Side-chain replacements in a nanobody against an archaeal esterase

The target was an esterase from Archaea: MQKAFIFHGTGAGQYDHWFPDIKQKLEEEGIEVAVPEFPTPKAQNLNNWLQVLEHEGLQIDEETVLIGHSTGAVFILNVLERLDFEIKAVFLISGFTGPLNDERFDPLNKTFAEREFDFESIKASAAEIYVFHSGSDPYVPLEKAGELVEDLDANFELVANAGHFNTESGYIEFPELWKKLQKYLE

The starting nanobody, numbered sequentially like the target rather than by an antibody scheme, was: QVQLQESGGGLVQAGGSLRLSCAASGRTFSIYSMGWFRKAPGKEREFVAAIKLRSGRTYYADSVKGRFAFSRDNAKNTVYLQMNSLKPEDTAVYYCVATDRLLSLYYNPEEYDYWGQGTQVTVSS

Computed backbone of the complex, before any changes:
Amino acid sequence: MQKAFIFHGTGAGQYDHWFPDIKQKLEEEGIEVAVPEFPTPKAQNLNNWLQVLEHEGLQIDEETVLIGHSTGAVFILNVLERLDFEIKAVFLISGFTGPLNDERFDPLNKTFAEREFDFESIKASAAEIYVFHSGSDPYVPLEKAGELVEDLDANFELVANAGHFNTESGYIEFPELWKKLQKYLE
Amino acid sequence: QVQLQESGGGLVQAGGSLRLSCAASGRTFSIYSMGWFRKAPGKEREFVAAIKLRSGRTYYADSVKGRFAFSRDNAKNTVYLQMNSLKPEDTAVYYCVATDRLLSLYYNPEEYDYWGQGTQVTVSS
């Protein structure tokens, strides 16, 4: 791994939750890291987020790891479907497809999540796929993680009492993720 | 910008062959994907074939698999569509398309920003 991207979710930004801690840890290992600032909640849609990523100075290549939180994980699925090469790995944190049945968030996530995915193309675009989820997630039901694992033939990490893997749940650091990322530092 | 110029269309009898060409000019080094779409009277635009230029991977609509072959000449910035075993149903205007977006769906016409003017292919019974 030579490059990493951390994609925030709806209503978040590059300095939220564990993103700064994981970024710093990766940079200390000589990894180039981008945490793009996507428009949210205003002007949030798939096309706008793709445009931000296309103009990011750091470019995705075969030595890249993508890490996405919530809507950022759903965004990774849309990115992988469009790539024509295989990246090192992806980490889907509290990811989902389809609606969450939440009148506030469903409209914001619709262009990312409420579509049919070509999961064979997605699987072909990443050497390894990880799904991290907690049964205590108040926004994304555990069943969504099960669907992703089945559709993607993904490695699954169930983390007890982690909530939505956010600051409110105590996730300023992310030791479970860092442990898995270390595999790609060698 | 990128400009696309198609050639090689025409009239052919069923079972015949044609080879379409598309020459790209302008800022061609930034193109990630090229392809072909077609439009027949009374029908919507239809994906025909695409190539992802970095991998060389090619994609075909089910209706043309095994009959059409995509190829390229990087030295000339030109792509080709070899169309064999042509059927009357293949009658359409064929458009060459390109995108400089790394993150594009090959079958979605809205994700191609550059379109040629089209070349007519007519297949008679």

All structures and binding effects described here were computed, and however plausible, none was measured.

Round 1. K52R+L105I weakened the modelled interaction, leaving the starting design as the template. In CDR2, K52 had hydrogen-bonded to the backbone of target R82 and rested against D84, while L105 in CDR3 lay against target E81 and R82. The variant could not be placed reliably. Both replacements preserved chemical character, so shape may have mattered at one or both sites.

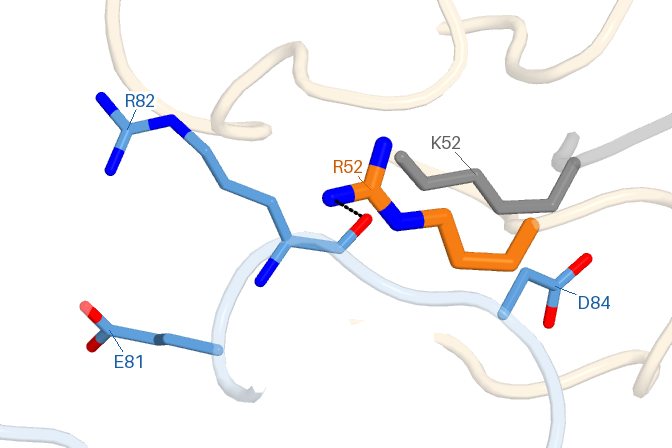
K52R, with the old side chain in gray, the new one in orange and target E81, R82 and D84 in blue. Each close-up shows one of several predicted models, with close polar atoms joined by dashes; the text counts only contacts that most of the models share.

Round 2. L102M was expected to enhance affinity and was carried forward. The CDR3 leucine had only grazed target E54, R82, L83 and F85. Methionine settled against L83 and F85, and its backbone hydrogen-bonded to E54. Its flexible, unbranched side chain probably reached this hydrophobic patch more easily.

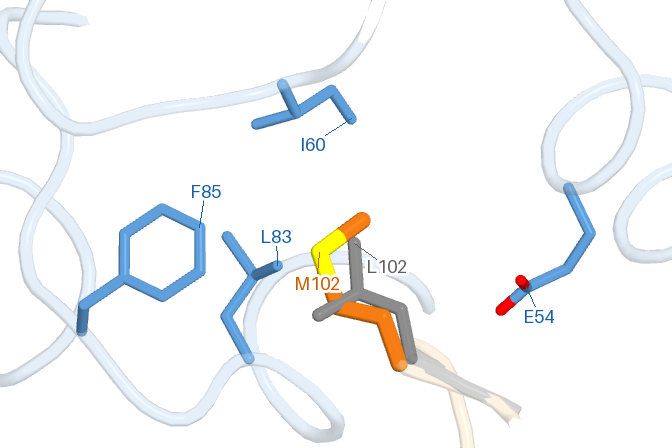
L102M beside target E54, I60, L83 and F85.

Round 3. With R54H+R57V+L105E, the modelled interaction became much weaker. Binder R54 had formed a salt bridge with target E62 and contacted D84 and F85, whereas binder R57 was peripheral. No dependable pose emerged. Removing positive charges and placing a glutamate near target E81 may have suited this acidic surface poorly.

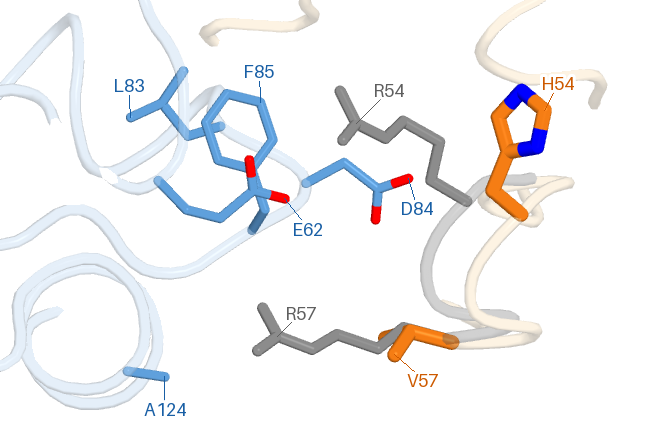
R54H+R57V laid onto the template's pose, with target E62, L83, D84, F85 and A124.

Round 4. R57H+L103F strengthened the modelled interaction and gave the new template. Like the leucine, F103 contacted target L53, E54, R82 and L83, but it gave up L50 and reached I60 and V79. Binder H57 stayed peripheral, and binder R54 lost its contacts with target D84. Better filling of the hydrophobic patch by the aromatic ring was a likely explanation, although neither replacement was tested alone.

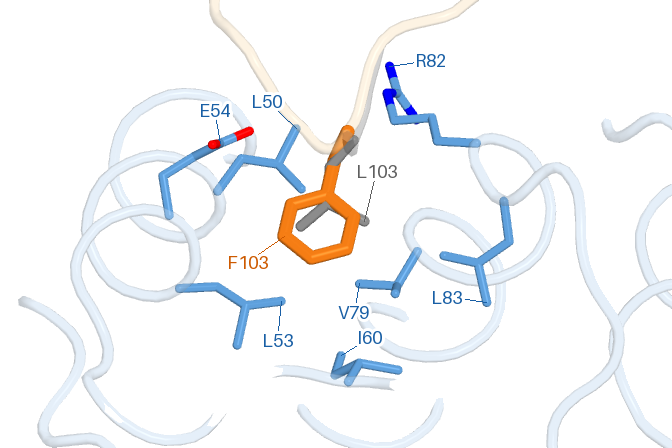
L103F among target L50, L53, E54, I60, V79, R82 and L83.

Round 5. M102L+F103L+L105F was expected to reduce affinity sharply. It restored two original leucines, removing the ring that reached target I60 and V79, and put a bulkier residue where binder L105 had met target E81 and R82. The variant's placement was uncertain. Because the starting design had docked with both leucines, the reversions alone seemed an incomplete explanation.

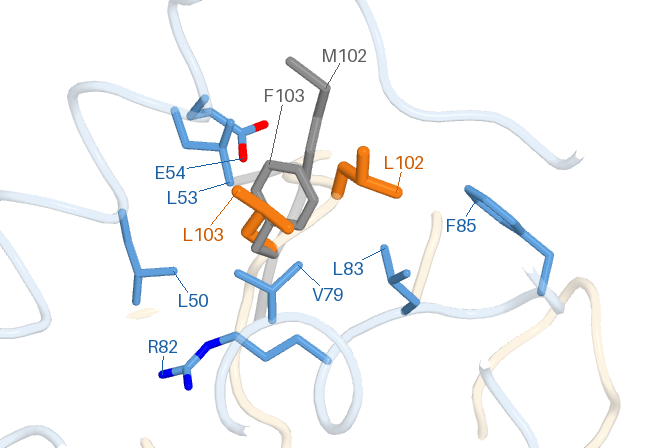
M102L+F103L with target L50, L53, E54, V79, R82, L83 and F85.

Round 6. M102N+F103I+E111D made the modelled interaction far weaker, and no reliable complex was obtained. In the template, M102 had bonded through its backbone to target E54, F103 had occupied the hydrophobic patch, and E111 had formed a salt bridge with target R82. A more polar residue at 102, loss of the ring and a shorter acid could each have contributed.

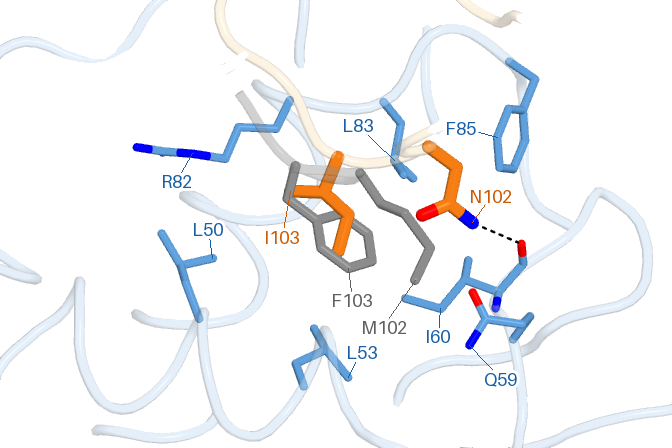
M102N+F103I with target L50, L53, Q59, I60, R82, L83 and F85.

Round 7. For S55Y+L105N+E111Y, a large drop in affinity was predicted. Binder S55 had hydrogen-bonded to target D84, while binder L105 and E111 had both engaged target R82. Losing hydrophobic packing and charge pairing there may have been costly, but without a trustworthy pose the new contacts could not be assessed.

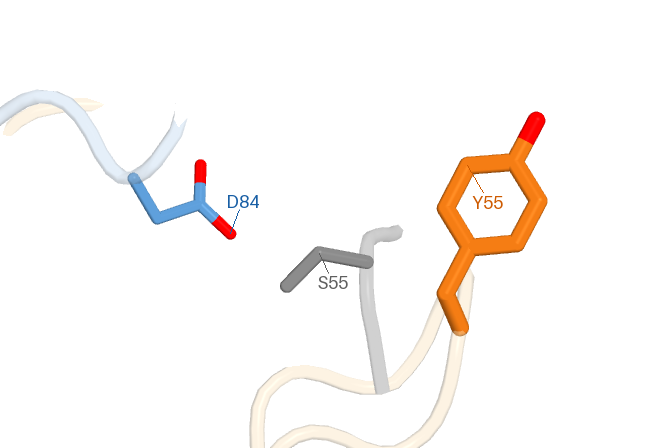
S55Y laid onto the template's pose, beside target D84.

Round 8. S55K+H57R+Y59W was expected to enhance affinity, and all three replacements entered the template. Where serine had contacted only target D84, K55 also formed a salt bridge with E62 and lay against F85. The restored binder R57 hydrogen-bonded to target S125 and the backbones of L83 and A124. Binder W59 gained a hydrogen bond to target S121 that tyrosine had lacked. Added positive charge plausibly suited this acidic region, though R57 had made little contact in earlier designs and apparently depended on its new surroundings.

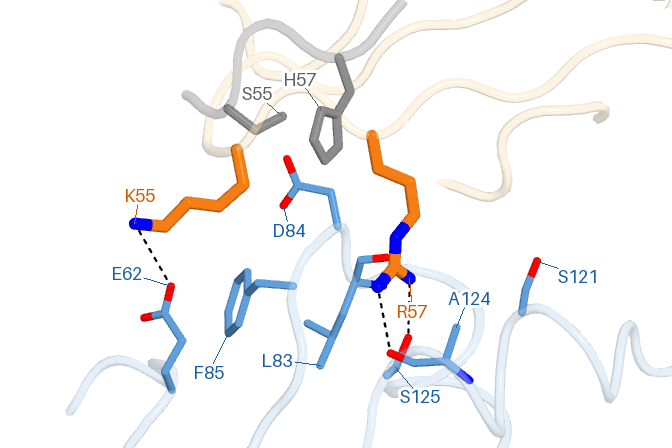
S55K+H57R with target E62, L83, D84, F85, S121, A124 and S125.

Round 9. R57L+M102S+Y106S greatly weakened the modelled interaction and left the binding pose unresolved. Leucine could not reproduce the side-chain hydrogen bonds of binder R57. The small serines probably also lacked the reach of M102, which had leaned on target E54, and Y106, which had hydrogen-bonded to target D118.

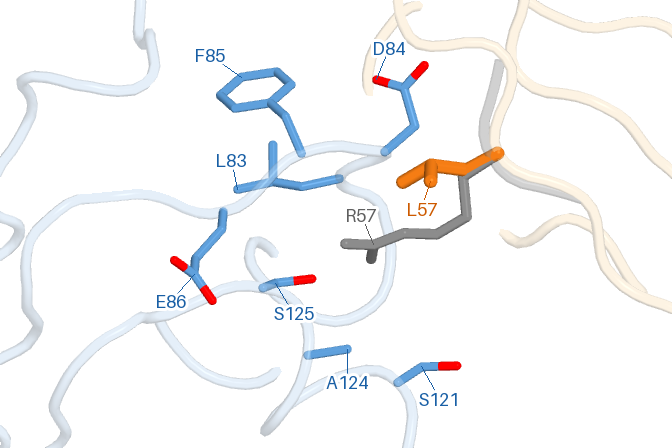
R57L laid onto the template's pose, near target residues including L83, D84, A124 and S125.

Round 10. After K55G+W59Y+L105P, predicted affinity fell steeply. G55 kept the backbone hydrogen bond to target D84 but lost the lysine's packing and its salt bridge to E62. Binder Y59 and P105 made no persistent contacts, and binder E111 parted from target R82. Gains elsewhere, including a salt bridge from binder R54 to target E62, evidently did not compensate.

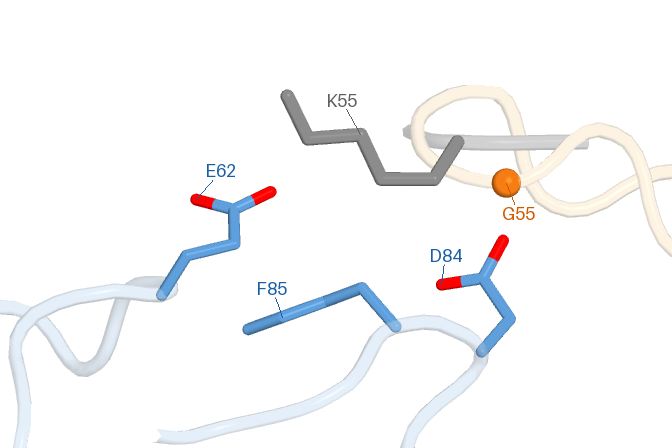
K55G beside target E62, D84 and F85.

Round 11. L105Y was expected to reduce affinity and was not retained. Tyrosine lay against target E81 and R82 as leucine had, adding no hydrogen bond. Elsewhere, binder Y107 lost a hydrogen bond to target R115, binder F103 regained one to target E54, and binder R54 and M102 changed partners. These mixed shifts did not clearly explain the result.

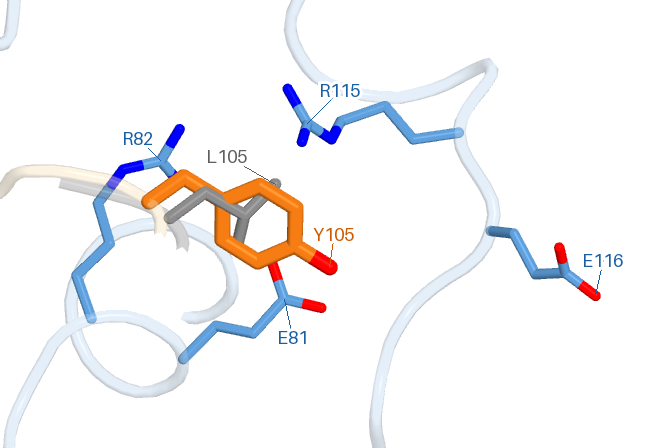
L105Y with target E81, R82, R115 and E116.

Round 12. M102I+F103I+L105I left the modelled interaction much weaker. The template's residues at these sites had together covered the target's hydrophobic patch along with E54, E81 and R82, but the variant had no credible docked arrangement. Isoleucine branches close to the backbone and may have fitted this loop poorly, suggesting that hydrophobicity alone was insufficient.

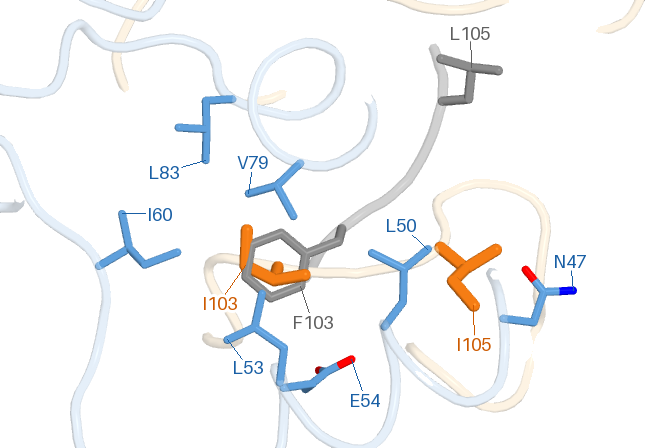
F103I+L105I with target N47, L50, L53, E54, I60, V79 and L83.

Round 13. With L105Y+Y106R+E111D, the modelled interaction grew stronger, and this variant became the template. Y105 kept the leucine's packing and now hydrogen-bonded to target E81 and R115. Binder R106 exchanged the tyrosine's hydrogen bond to target D118 for salt bridges with E81 and D118, and also bonded to the E81 backbone. Binder D111 lost the salt bridge to target R82. Since L105Y alone had been unfavorable, the gain required one or both accompanying replacements, most plausibly the arginine pairing with the target's acids.

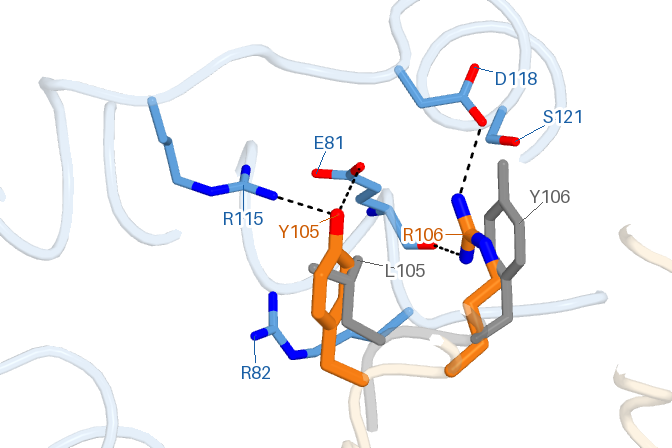
L105Y+Y106R with target E81, R82, R115, D118 and S121.

Round 14. G56A+Y105Q was expected to reduce affinity substantially. A56 lost the glycine's backbone hydrogen bond to target D84. Binder Q105 still bonded to target E81 and touched R82, but no longer packed against E81 or bonded to R115. Binder R106 also lost its salt bridge to target E81. The added methyl may have disturbed CDR2, and the tyrosine ring may have helped position R106.

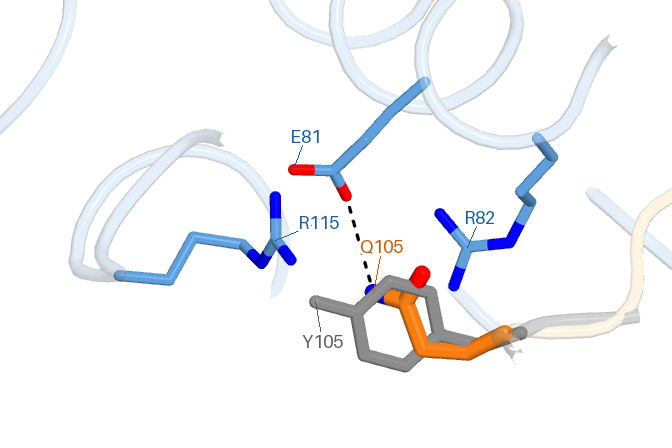
Y105Q beside target E81, R82 and R115.

Round 15. K55Y+S104R+Y105P produced a far weaker modelled interaction, with no well-defined pose. It removed the lysine that paired with target E62 and the tyrosine that bonded to target E81 and R115, whereas binder S104 had made little contact. Proline may additionally have distorted CDR3, but the effects could not be separated.

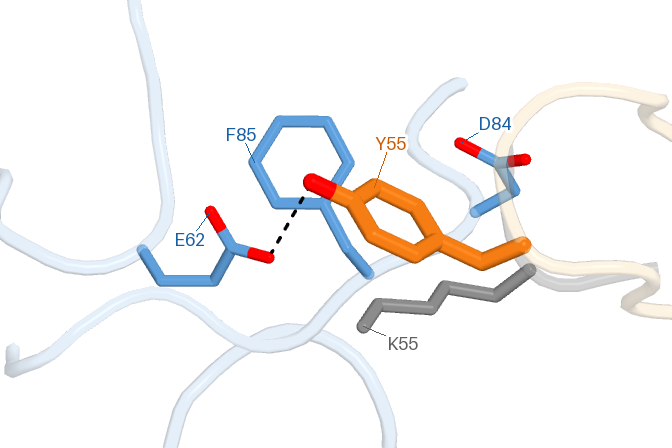
K55Y with target E62, D84 and F85.

Round 16. L53H+S104E lowered predicted affinity, so the template stood. Both binder positions were at the fringe of the interface before and after replacement, although binder F103 lost its packing against target L83. An added acid near target E54 might have been unfavorable, but the direct contacts explained little.

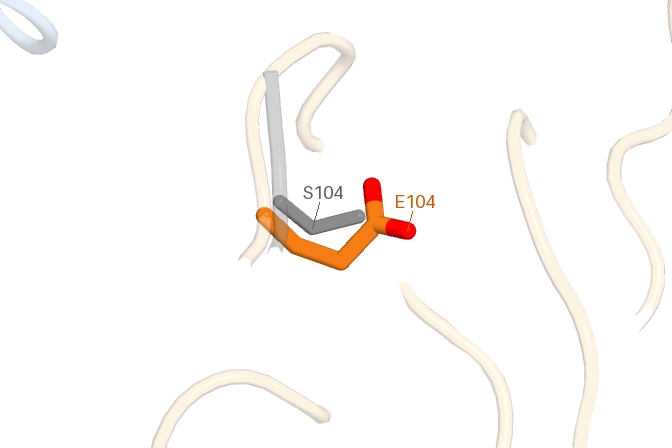
S104E, with no target residue close enough to be drawn.

The best design came from round 13 and was expected to have much higher affinity than the starting nanobody. It carried S55K+Y59W+L102M+L103F+L105Y+Y106R+E111D, with position 57 back at its original arginine.

Its sequence was: QVQLQESGGGLVQAGGSLRLSCAASGRTFSIYSMGWFRKAPGKEREFVAAIKLRKGRTWYADSVKGRFAFSRDNAKNTVYLQMNSLKPEDTAVYYCVATDRMFSYRYNPEDYDYWGQGTQVTVSS

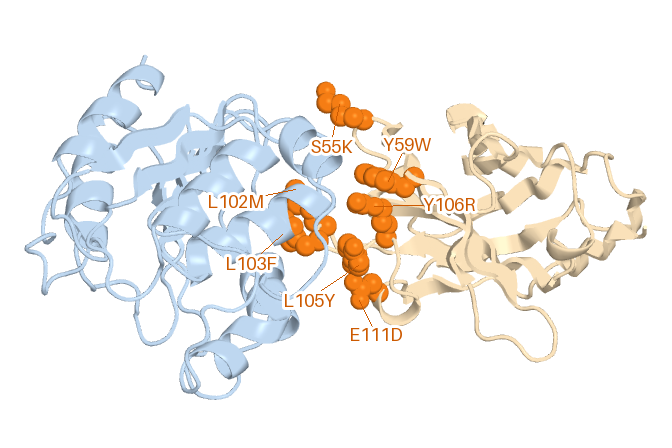
The final complex, with the target in pale blue, the binder in pale orange and side chains that differ from the start as orange spheres.

Overall, the predictions favored a hydrophobic center flanked by basic residues. In CDR3, they preferred a flexible methionine at 102, near target I60 and F85, and an aromatic phenylalanine at 103, against target L50, L53, I60, V79 and L83. Both residues bonded through their backbones to target E54. Binder R106 paired with target E81 and D118, while tyrosine at 105 was favored only alongside Y106R+E111D. In that setting, the salt bridge from binder position 111 was dispensable.

In CDR2, the favored arrangement was basic and rich in hydrogen bonds. Binder K52 bonded to the backbone of target R82, binder R54 and K55 paired with target E62, and the loop's backbone, including G56, held target D84. Binder R57 and W59 extended the interface to target S121, A124 and S125.

The predictions disfavored variants that stripped the engaged basic residues from CDR2, replaced G56, put small polar residues or isoleucine at 102, removed the ring at 103, placed proline at 105, or added an acid at 104 or 105. These replacements were all made in combinations, so their individual costs remained uncertain.